A protein surface that mixes charged side chains with hydrophobic ones poses a double problem: a binder has to cover the nonpolar parts while leaving each charge with water or a suitable partner. Here the surface belongs to the small ribosomal subunit protein bS16 from Spirochaetota, and the binder is a nanobody that meets it through CDR2 and CDR3. All structures and outcomes that follow are computer predictions, not laboratory measurements.

Target sequence: MVKIRLKRFGTKKRPYYRIVVAESRNPRDGRVLDEVGLYHPIEKDPEKQIVVKEEQVREWLKRGAQPSETVKRLLNKKNITVK

Starting nanobody: DVQLVESGGGLVQAGGSLRVSCAASGRTFSKLLVGWFRQAPGKEREFVAAILIDLDVRYYADSVKGRFTISRDSAKNTVYLQMNSLKPEDTAVYYCAADPRRNPPGYYEAEEYDYWGQGTQVTVSS

Co-folded model of the target and the binder:
């Protein structure tokens, strides 16, 4: 099962996430199949707070990748509707 | 490892424009955060601009916003800094730097970058 989830970087004061595609069998920090975006929660510029490779994400969703609840909310904010 | 070669520096009049280039090799270009820093004589190296290559996310120091544009050409493994409306205070050696960890929260800190070019001189005459 392939999942789309956040991978945490940065520090507590400067949190930063990448949106990654990974196999569910792997540990959370294990093998990553693709990196498809970022989430920079303290960034004030909306265009830089959530950045997504839309076409790649849509392709992974077509292939059955399952986004986490948080990733679903981020994708919906970017008008990438998740079934 | 990453090798970085800057080019395109020179002498230009105030109000003029100049484009400097940074050619990168040695690692996959798309997996880099590339930054430009500058250092004037007697001053500390200061952040100018950075680009997260794979996502094309661009960052600028306040002093250059609206005047400078960072961009990339992935076919040539090259990052550009287009400098418009140049001022004498923009005179400095401009350094290209690369961070393969792609850590955007630290993009403005020179210590976050592991690889550096030799620098290219930009001189803006009044």
């Amino acid at each position: 099962m392939v999942k789309i989830r956040l991978k945490r970087f940065g520090t507590k004061k400067r949190p930063y996430y990448r949106i990654v595609v990974a196999e569910s069998r792997n540990p959370r920090d294990g093998r990553v199949l693709d990196e498809v975006g970022l989430y920079h929660p303290i960034e004030k510029d909306p265009e830089k707070q959530i950045v997504v490779k839309e076409e790649q994400v849509r392709e992974w969703l077509k292939r059955g990748a399952q986004p986490s609840e948080t990733v679903k909310r981020l994708l919906n904010k970017k008008n990438i509707t998740v079934k | 490892d990453v090798q970085l070669v800057e080019s395109g520096g020179g002498l230009v009049q105030a109000g003029g424009s100049l484009r400097v280039s940074c050619a990168a090799s040695g690692r996959t270009f798309s997996k880099l955060l590339v930054g430009w820093f500058r250092q004037a004589p007697g001053k500390e190296r200061e952040f100018v601009a950075a680009i997260l290559i794979d996502l094309d996310v661009r960052y600028y120091a306040d002093s250059v916003k609206g005047r400078f544009t960072i961009s990339r050409d992935s076919a040539k493994n090259t990052v550009y800094l287009q400098m418009n409306s140049l001022k004498p205070e923009d005179t400095a050696v401009y350094y290209c730097a690369a961070d393969p960890r792609r850590n955007p929260p630290g993009y403005y800190e020179a210590e976050e970058y592991d690889y550096w070019g030799q620098g290219t001189q930009v001189t803006v005459s009044s």

Residues are numbered sequentially along each chain, not by an antibody scheme. Every swap is in the nanobody, and each trial is compared with the parent sequence, the best design up to that point.

The first trial, R102→G in CDR3, leaves predicted affinity about the same. Arginine forms a salt bridge with target E35 but also lies against the like-charged target R18. Glycine sheds both interactions while its backbone hydrogen-bonds to target Y16 and R18, so loss and relief may cancel.

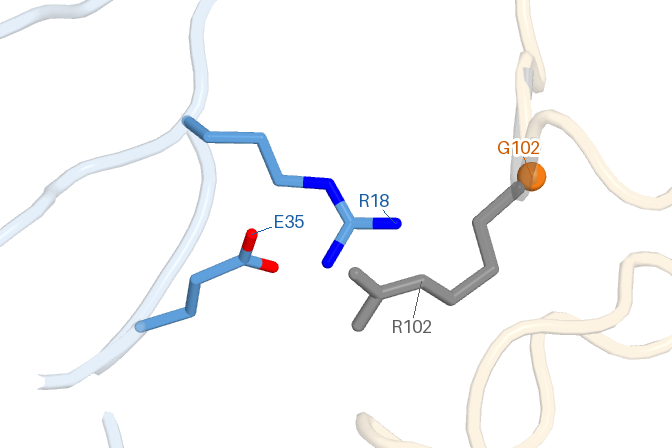
R102→G with target R18 and E35; in close-ups the old side chain is gray, the new one orange and target residues blue. Each close-up shows one of several predicted models, with close polar atoms joined by dashes; only those that persist from model to model count as bonds in the text.

With L52→G and L55→R together in CDR2, predicted affinity falls. L52 only grazes the target, whereas L55 rests on target G37, L38, V51 and K53. The variant cannot be placed reliably, but a positive charge on that largely nonpolar patch, beside a lysine, is a plausible liability.

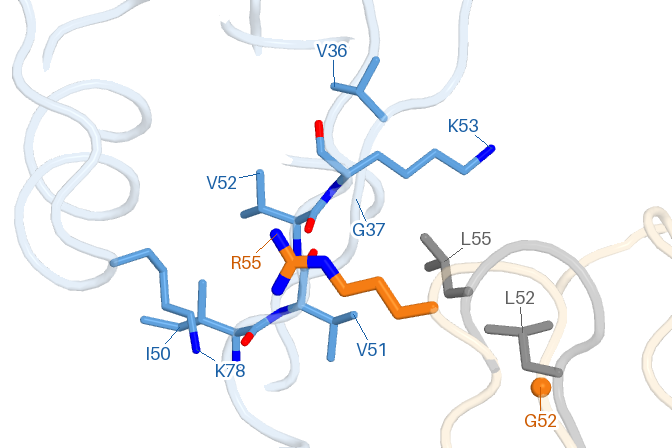
L55→R and L52→G overlaid on the parent's pose, with target G37, V51 and K53.

L55→Y alone is predicted to bind far more tightly. Tyrosine keeps the leucine's packing partners, extends to target E35, and hydrogen-bonds to both E35 and the backbone of target G37. A ring tipped with a hydroxyl seems to suit a patch with a nonpolar floor and a polar rim. This design becomes the parent sequence.

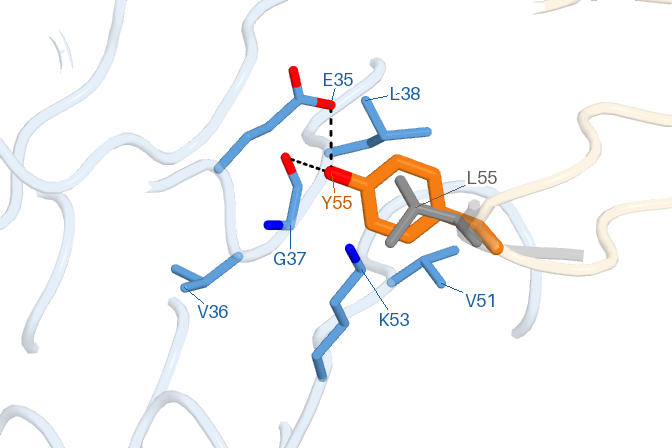
L55→Y with target E35, G37, L38, V51 and K53.

Next, P105→W in CDR3 makes little difference to predicted affinity. Proline touches target R14 and Y16; tryptophan also reaches target P15, H40 and I42 and adds hydrogen bonds, while binder R102 loses a backbone bond to target Y16. A longer list of contacts need not mean a better design, and proline stays.

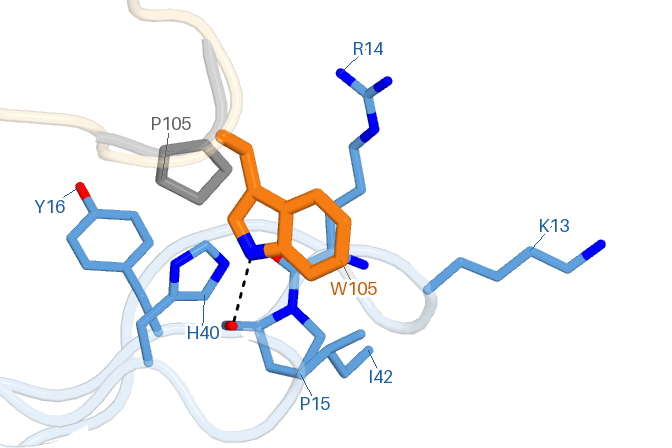
P105→W with target R14, P15, Y16, H40 and I42.

Pairing D54→E in CDR2 with E109→D in CDR3 yields a comparable predicted binder. Both acids keep their salt bridges, position 54 to target K53 and position 109 to target R14. Binder E112 gains a bridge to the same arginine, while binder Y55 loses its hydrogen bond to target E35. With charge conserved, these changes of length appear tolerated, but they are not kept.

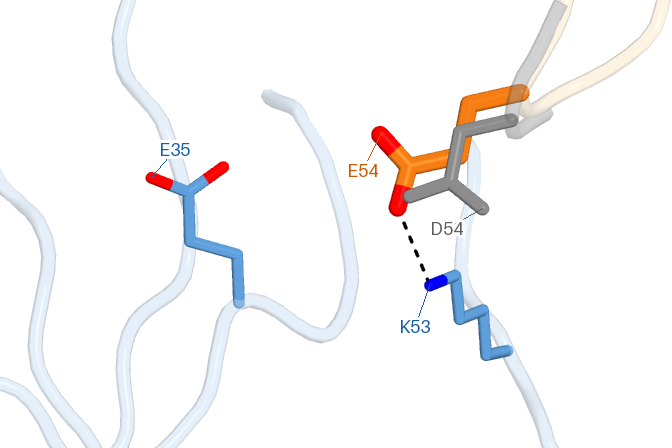
D54→E with target E35 and K53.

D54→T with Y55→R is predicted to destabilize the complex severely. The pair removes the acid that bridges to target K53 and replaces the hydrogen-bonding ring with a cation. No dependable binding geometry emerges, and either swap could be responsible.

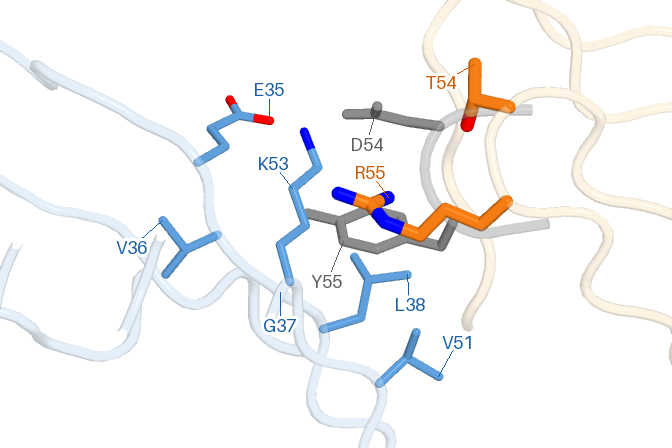
Y55→R and D54→T with target E35, G37, L38 and K53.

Combining Y55→H with N103→G in CDR3 gives a much poorer predicted binder. In the parent sequence, N103 lies against target Y16; the variant's contacts are uncertain. Histidine is aromatic but shorter and more polar than tyrosine, so it may fail to span the patch, though the glycine could also contribute.

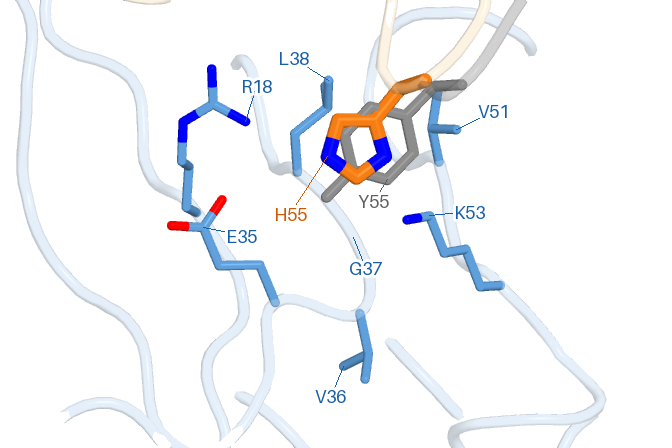
Y55→H with target E35, G37, L38, V51 and K53.

When R58→K in CDR2 accompanies P104→I in CDR3, predicted affinity rises. Position 58 hydrogen-bonds to target K48 through its backbone, which lysine does just as arginine did. Isoleucine retains the proline's contacts with target Y16 and H40 and adds target L38, while binder R101 gains a backbone bond to target Y16. Fuller hydrophobic packing is a reasonable explanation, although the swaps are not separated. Both enter the parent sequence.

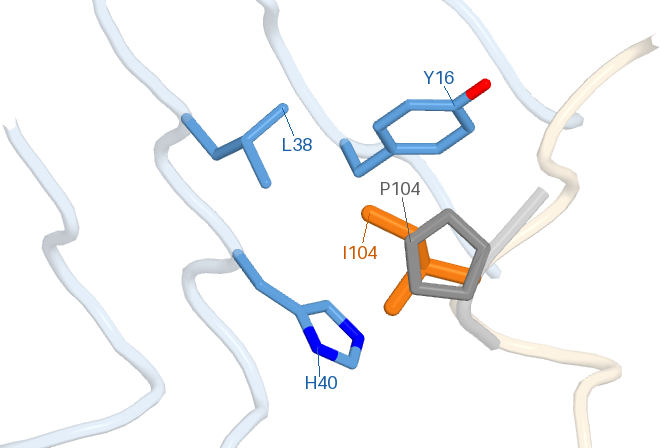
P104→I with target Y16, L38 and H40.

Y55→L and I104→P restore two starting residues, and the result is predicted to bind far more weakly. The model no longer settles on an arrangement for the complex. Leucine cannot make the tyrosine's hydrogen bonds to target E35 and G37, and proline earlier fell short of target L38, so both loops probably suffer.

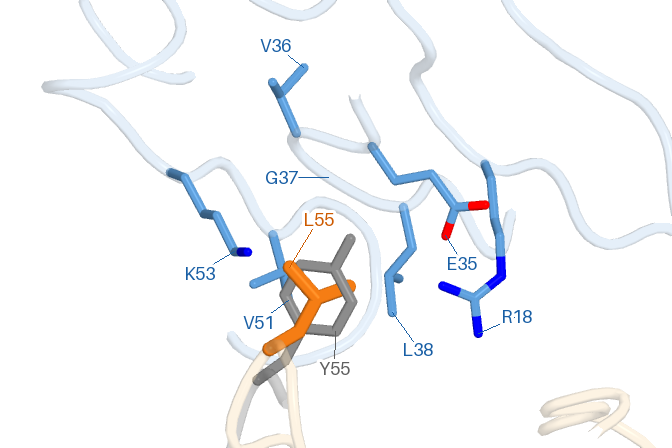
Y55→L with target E35, G37, L38, V51 and K53.

For Y55→V with P105→Q, predicted affinity drops steeply. Valine is too short to cover the area under tyrosine and has no hydroxyl, while glutamine replaces a rigid residue lying on target R14 and Y16. Without a trustworthy structure, these remain chemical inferences.

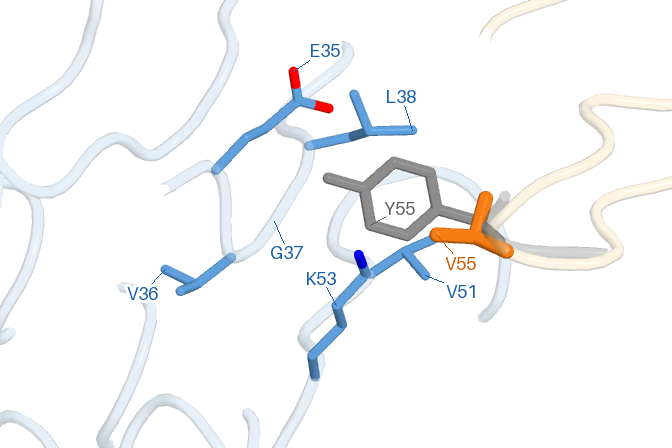
Y55→V overlaid on the parent's pose, with target E35, G37, L38 and V51.

Y55→G with Y59→I, both in CDR2, is also a far poorer predicted binder. Two rings disappear, one from the patch around target L38 and one from its position against target K48. How the variant would dock is unclear, but glycine has no side chain to replace the lost packing.

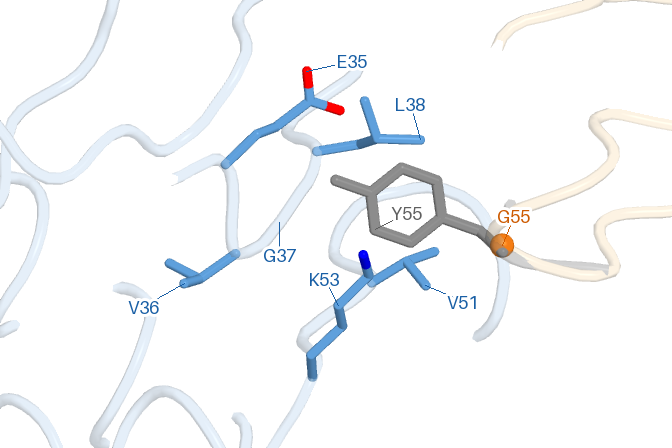
Y55→G overlaid on the parent's pose, with target E35, G37, L38 and V51.

In CDR3, N103→Y with I104→N is predicted to bind more weakly. The new tyrosine finds target F9, where asparagine only brushed target G10 and Y16. At 104, asparagine hydrogen-bonds to target Y16 but gives up target L38 and H40, and binder R101 and R102 lose their backbone bonds to that tyrosine. The new contacts apparently do not repay these losses.

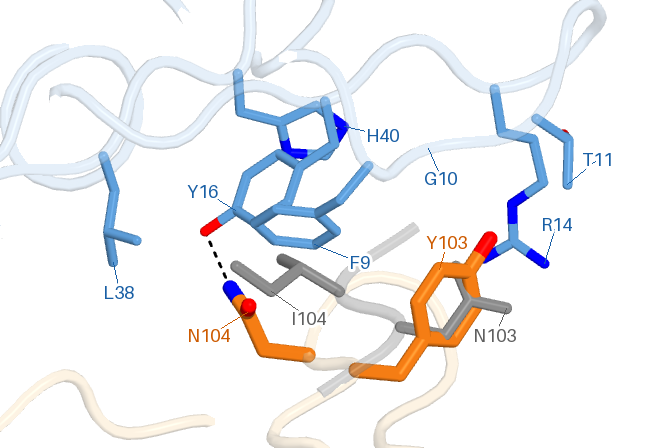
N103→Y and I104→N with target F9, Y16, L38 and H40.

On its own, N103→G lowers predicted affinity. Both residues make only glancing contact with the target, so the contacts do not explain the result. Glycine may make the loop more flexible and costlier to order.

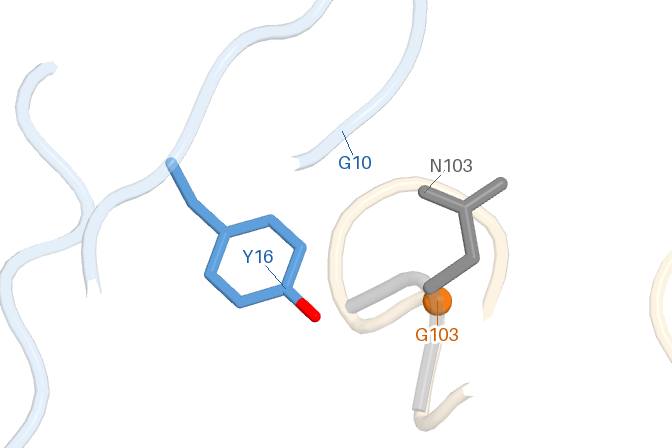
N103→G with target G10 and Y16.

L52→V with R102→N is predicted to destabilize the complex greatly. The shorter valine withdraws from target L38. Asparagine makes backbone bonds to target Y16 and R18 but loses the salt bridge to target E35, and binder R101 loses its bond to target Y16. Since glycine was tolerated at 102 in the starting design, the missing bridge alone is a doubtful explanation.

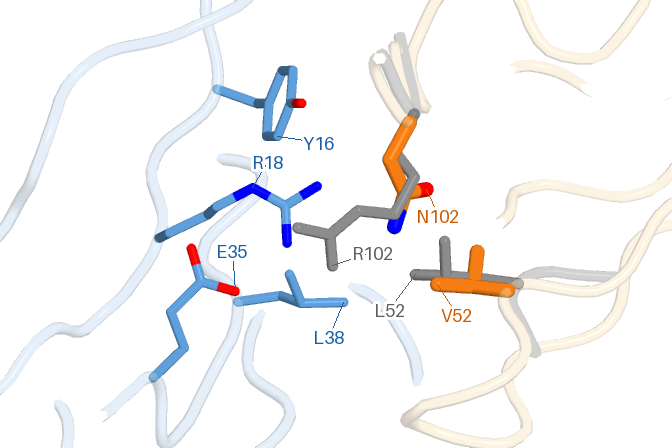
R102→N and L52→V with target Y16, R18, E35 and L38.

The single swap I104→E produces a poorer predicted binder. Glutamate still touches target Y16 and H40 but loses target L38, and binder R101 and P105 lose backbone bonds to the target. A carboxylate is costly to strip of water and finds no salt bridge here, which suggests that this position prefers a hydrocarbon side chain.

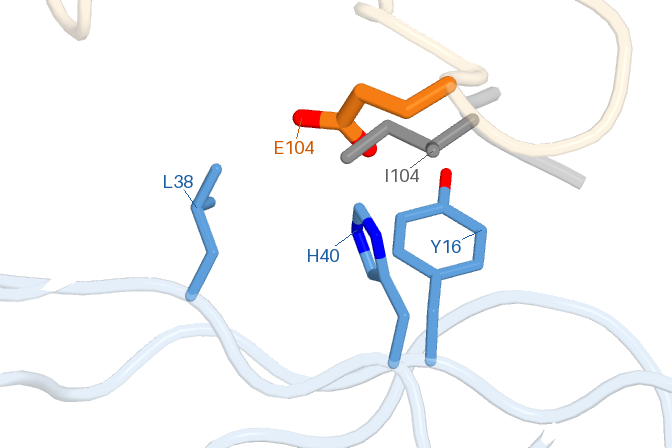
I104→E with target Y16, L38 and H40.

With Y55→W and E109→S, predicted affinity falls sharply. Tryptophan covers the same target residues as tyrosine but makes neither hydrogen bond, and serine abandons the salt bridge to target R14. Binder K31 gains a bridge to target E35, evidently not enough. Ring packing survives while polar links in both loops are lost, so the blame cannot be assigned to one swap.

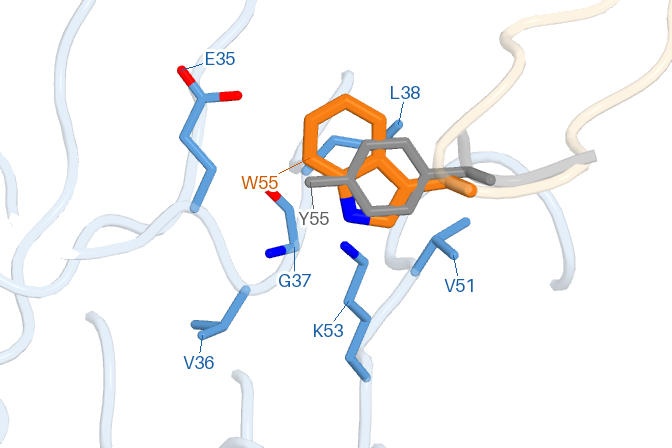
Y55→W with target E35, G37, L38, V51 and K53.

V57→L in CDR2 with P105→A is predicted to stabilize the complex. Leucine lies on target K48 and V51, as valine did, and alanine preserves the proline's packing on target R14 and Y16 and its backbone bond to the arginine. Elsewhere, binder L52 leaves target L38, and two like-charge approaches disappear: binder K31 with target K53, and binder D54 with target E35. That relief or a snugger leucine may help, but the contacts do not settle it. Both swaps join the parent sequence.

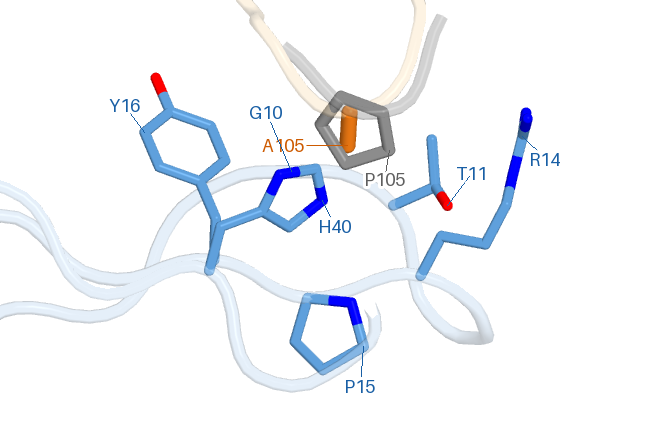
P105→A with target R14, P15, Y16 and H40.

L57→E is predicted to bind much more weakly. Glutamate forms a salt bridge with target K48 and still touches target V51, but it replaces hydrophobic packing on the lysine, and binder D54 again approaches the like-charged target E35. A surface salt bridge probably cannot pay for setting a charge against valine.

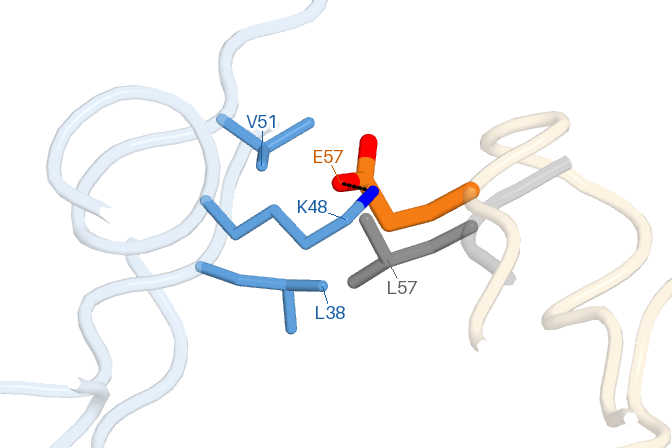
L57→E with target L38, K48 and V51.

Y55→N with R102→K gives a far poorer predicted binder, one whose position on the target is unresolved. Lysine keeps the charge that paired with target E35, though with a different geometry. Asparagine can hydrogen-bond but lacks the tyrosine's reach and flat surface, making it the likelier, though unproven, cause.

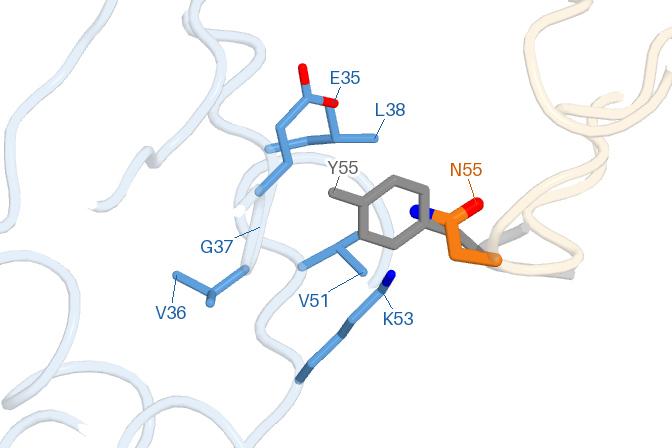
Y55→N with target E35, G37, L38, V51 and K53.

The best design overall carries L55→Y, V57→L, R58→K, P104→I and P105→A. It is predicted to bind far more tightly than the starting nanobody, and its modelled interface is of moderate confidence.

Final nanobody: DVQLVESGGGLVQAGGSLRVSCAASGRTFSKLLVGWFRQAPGKEREFVAAILIDYDLKYYADSVKGRFTISRDSAKNTVYLQMNSLKPEDTAVYYCAADPRRNIAGYYEAEEYDYWGQGTQVTVSS

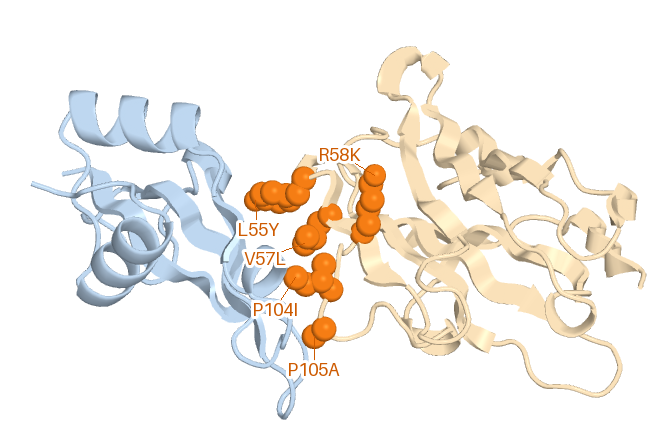
The final complex, target in pale blue and binder in pale orange, with side chains that differ from the start as orange spheres.

Above all, the predictions favor tyrosine at binder position 55, packing over target G37, L38 and K53 while hydrogen-bonding to target E35 and the G37 backbone. Every variant that replaces it fares much worse, although each carries a second swap. They also favor aliphatic side chains at binder 57, against target K48 and V51, and at binder 104, against target Y16 and H40.

Around these, the preferred design keeps acids at binder 54 and 109 for target K53 and R14, and backbone hydrogen bonds from CDR3 to target R14, Y16 and R18. Alanine suffices at binder 105, where extra bulk brings no predicted gain. The changes to avoid are glycine at binder 103 and glutamate at binder 57 or 104, even where it offers a salt bridge.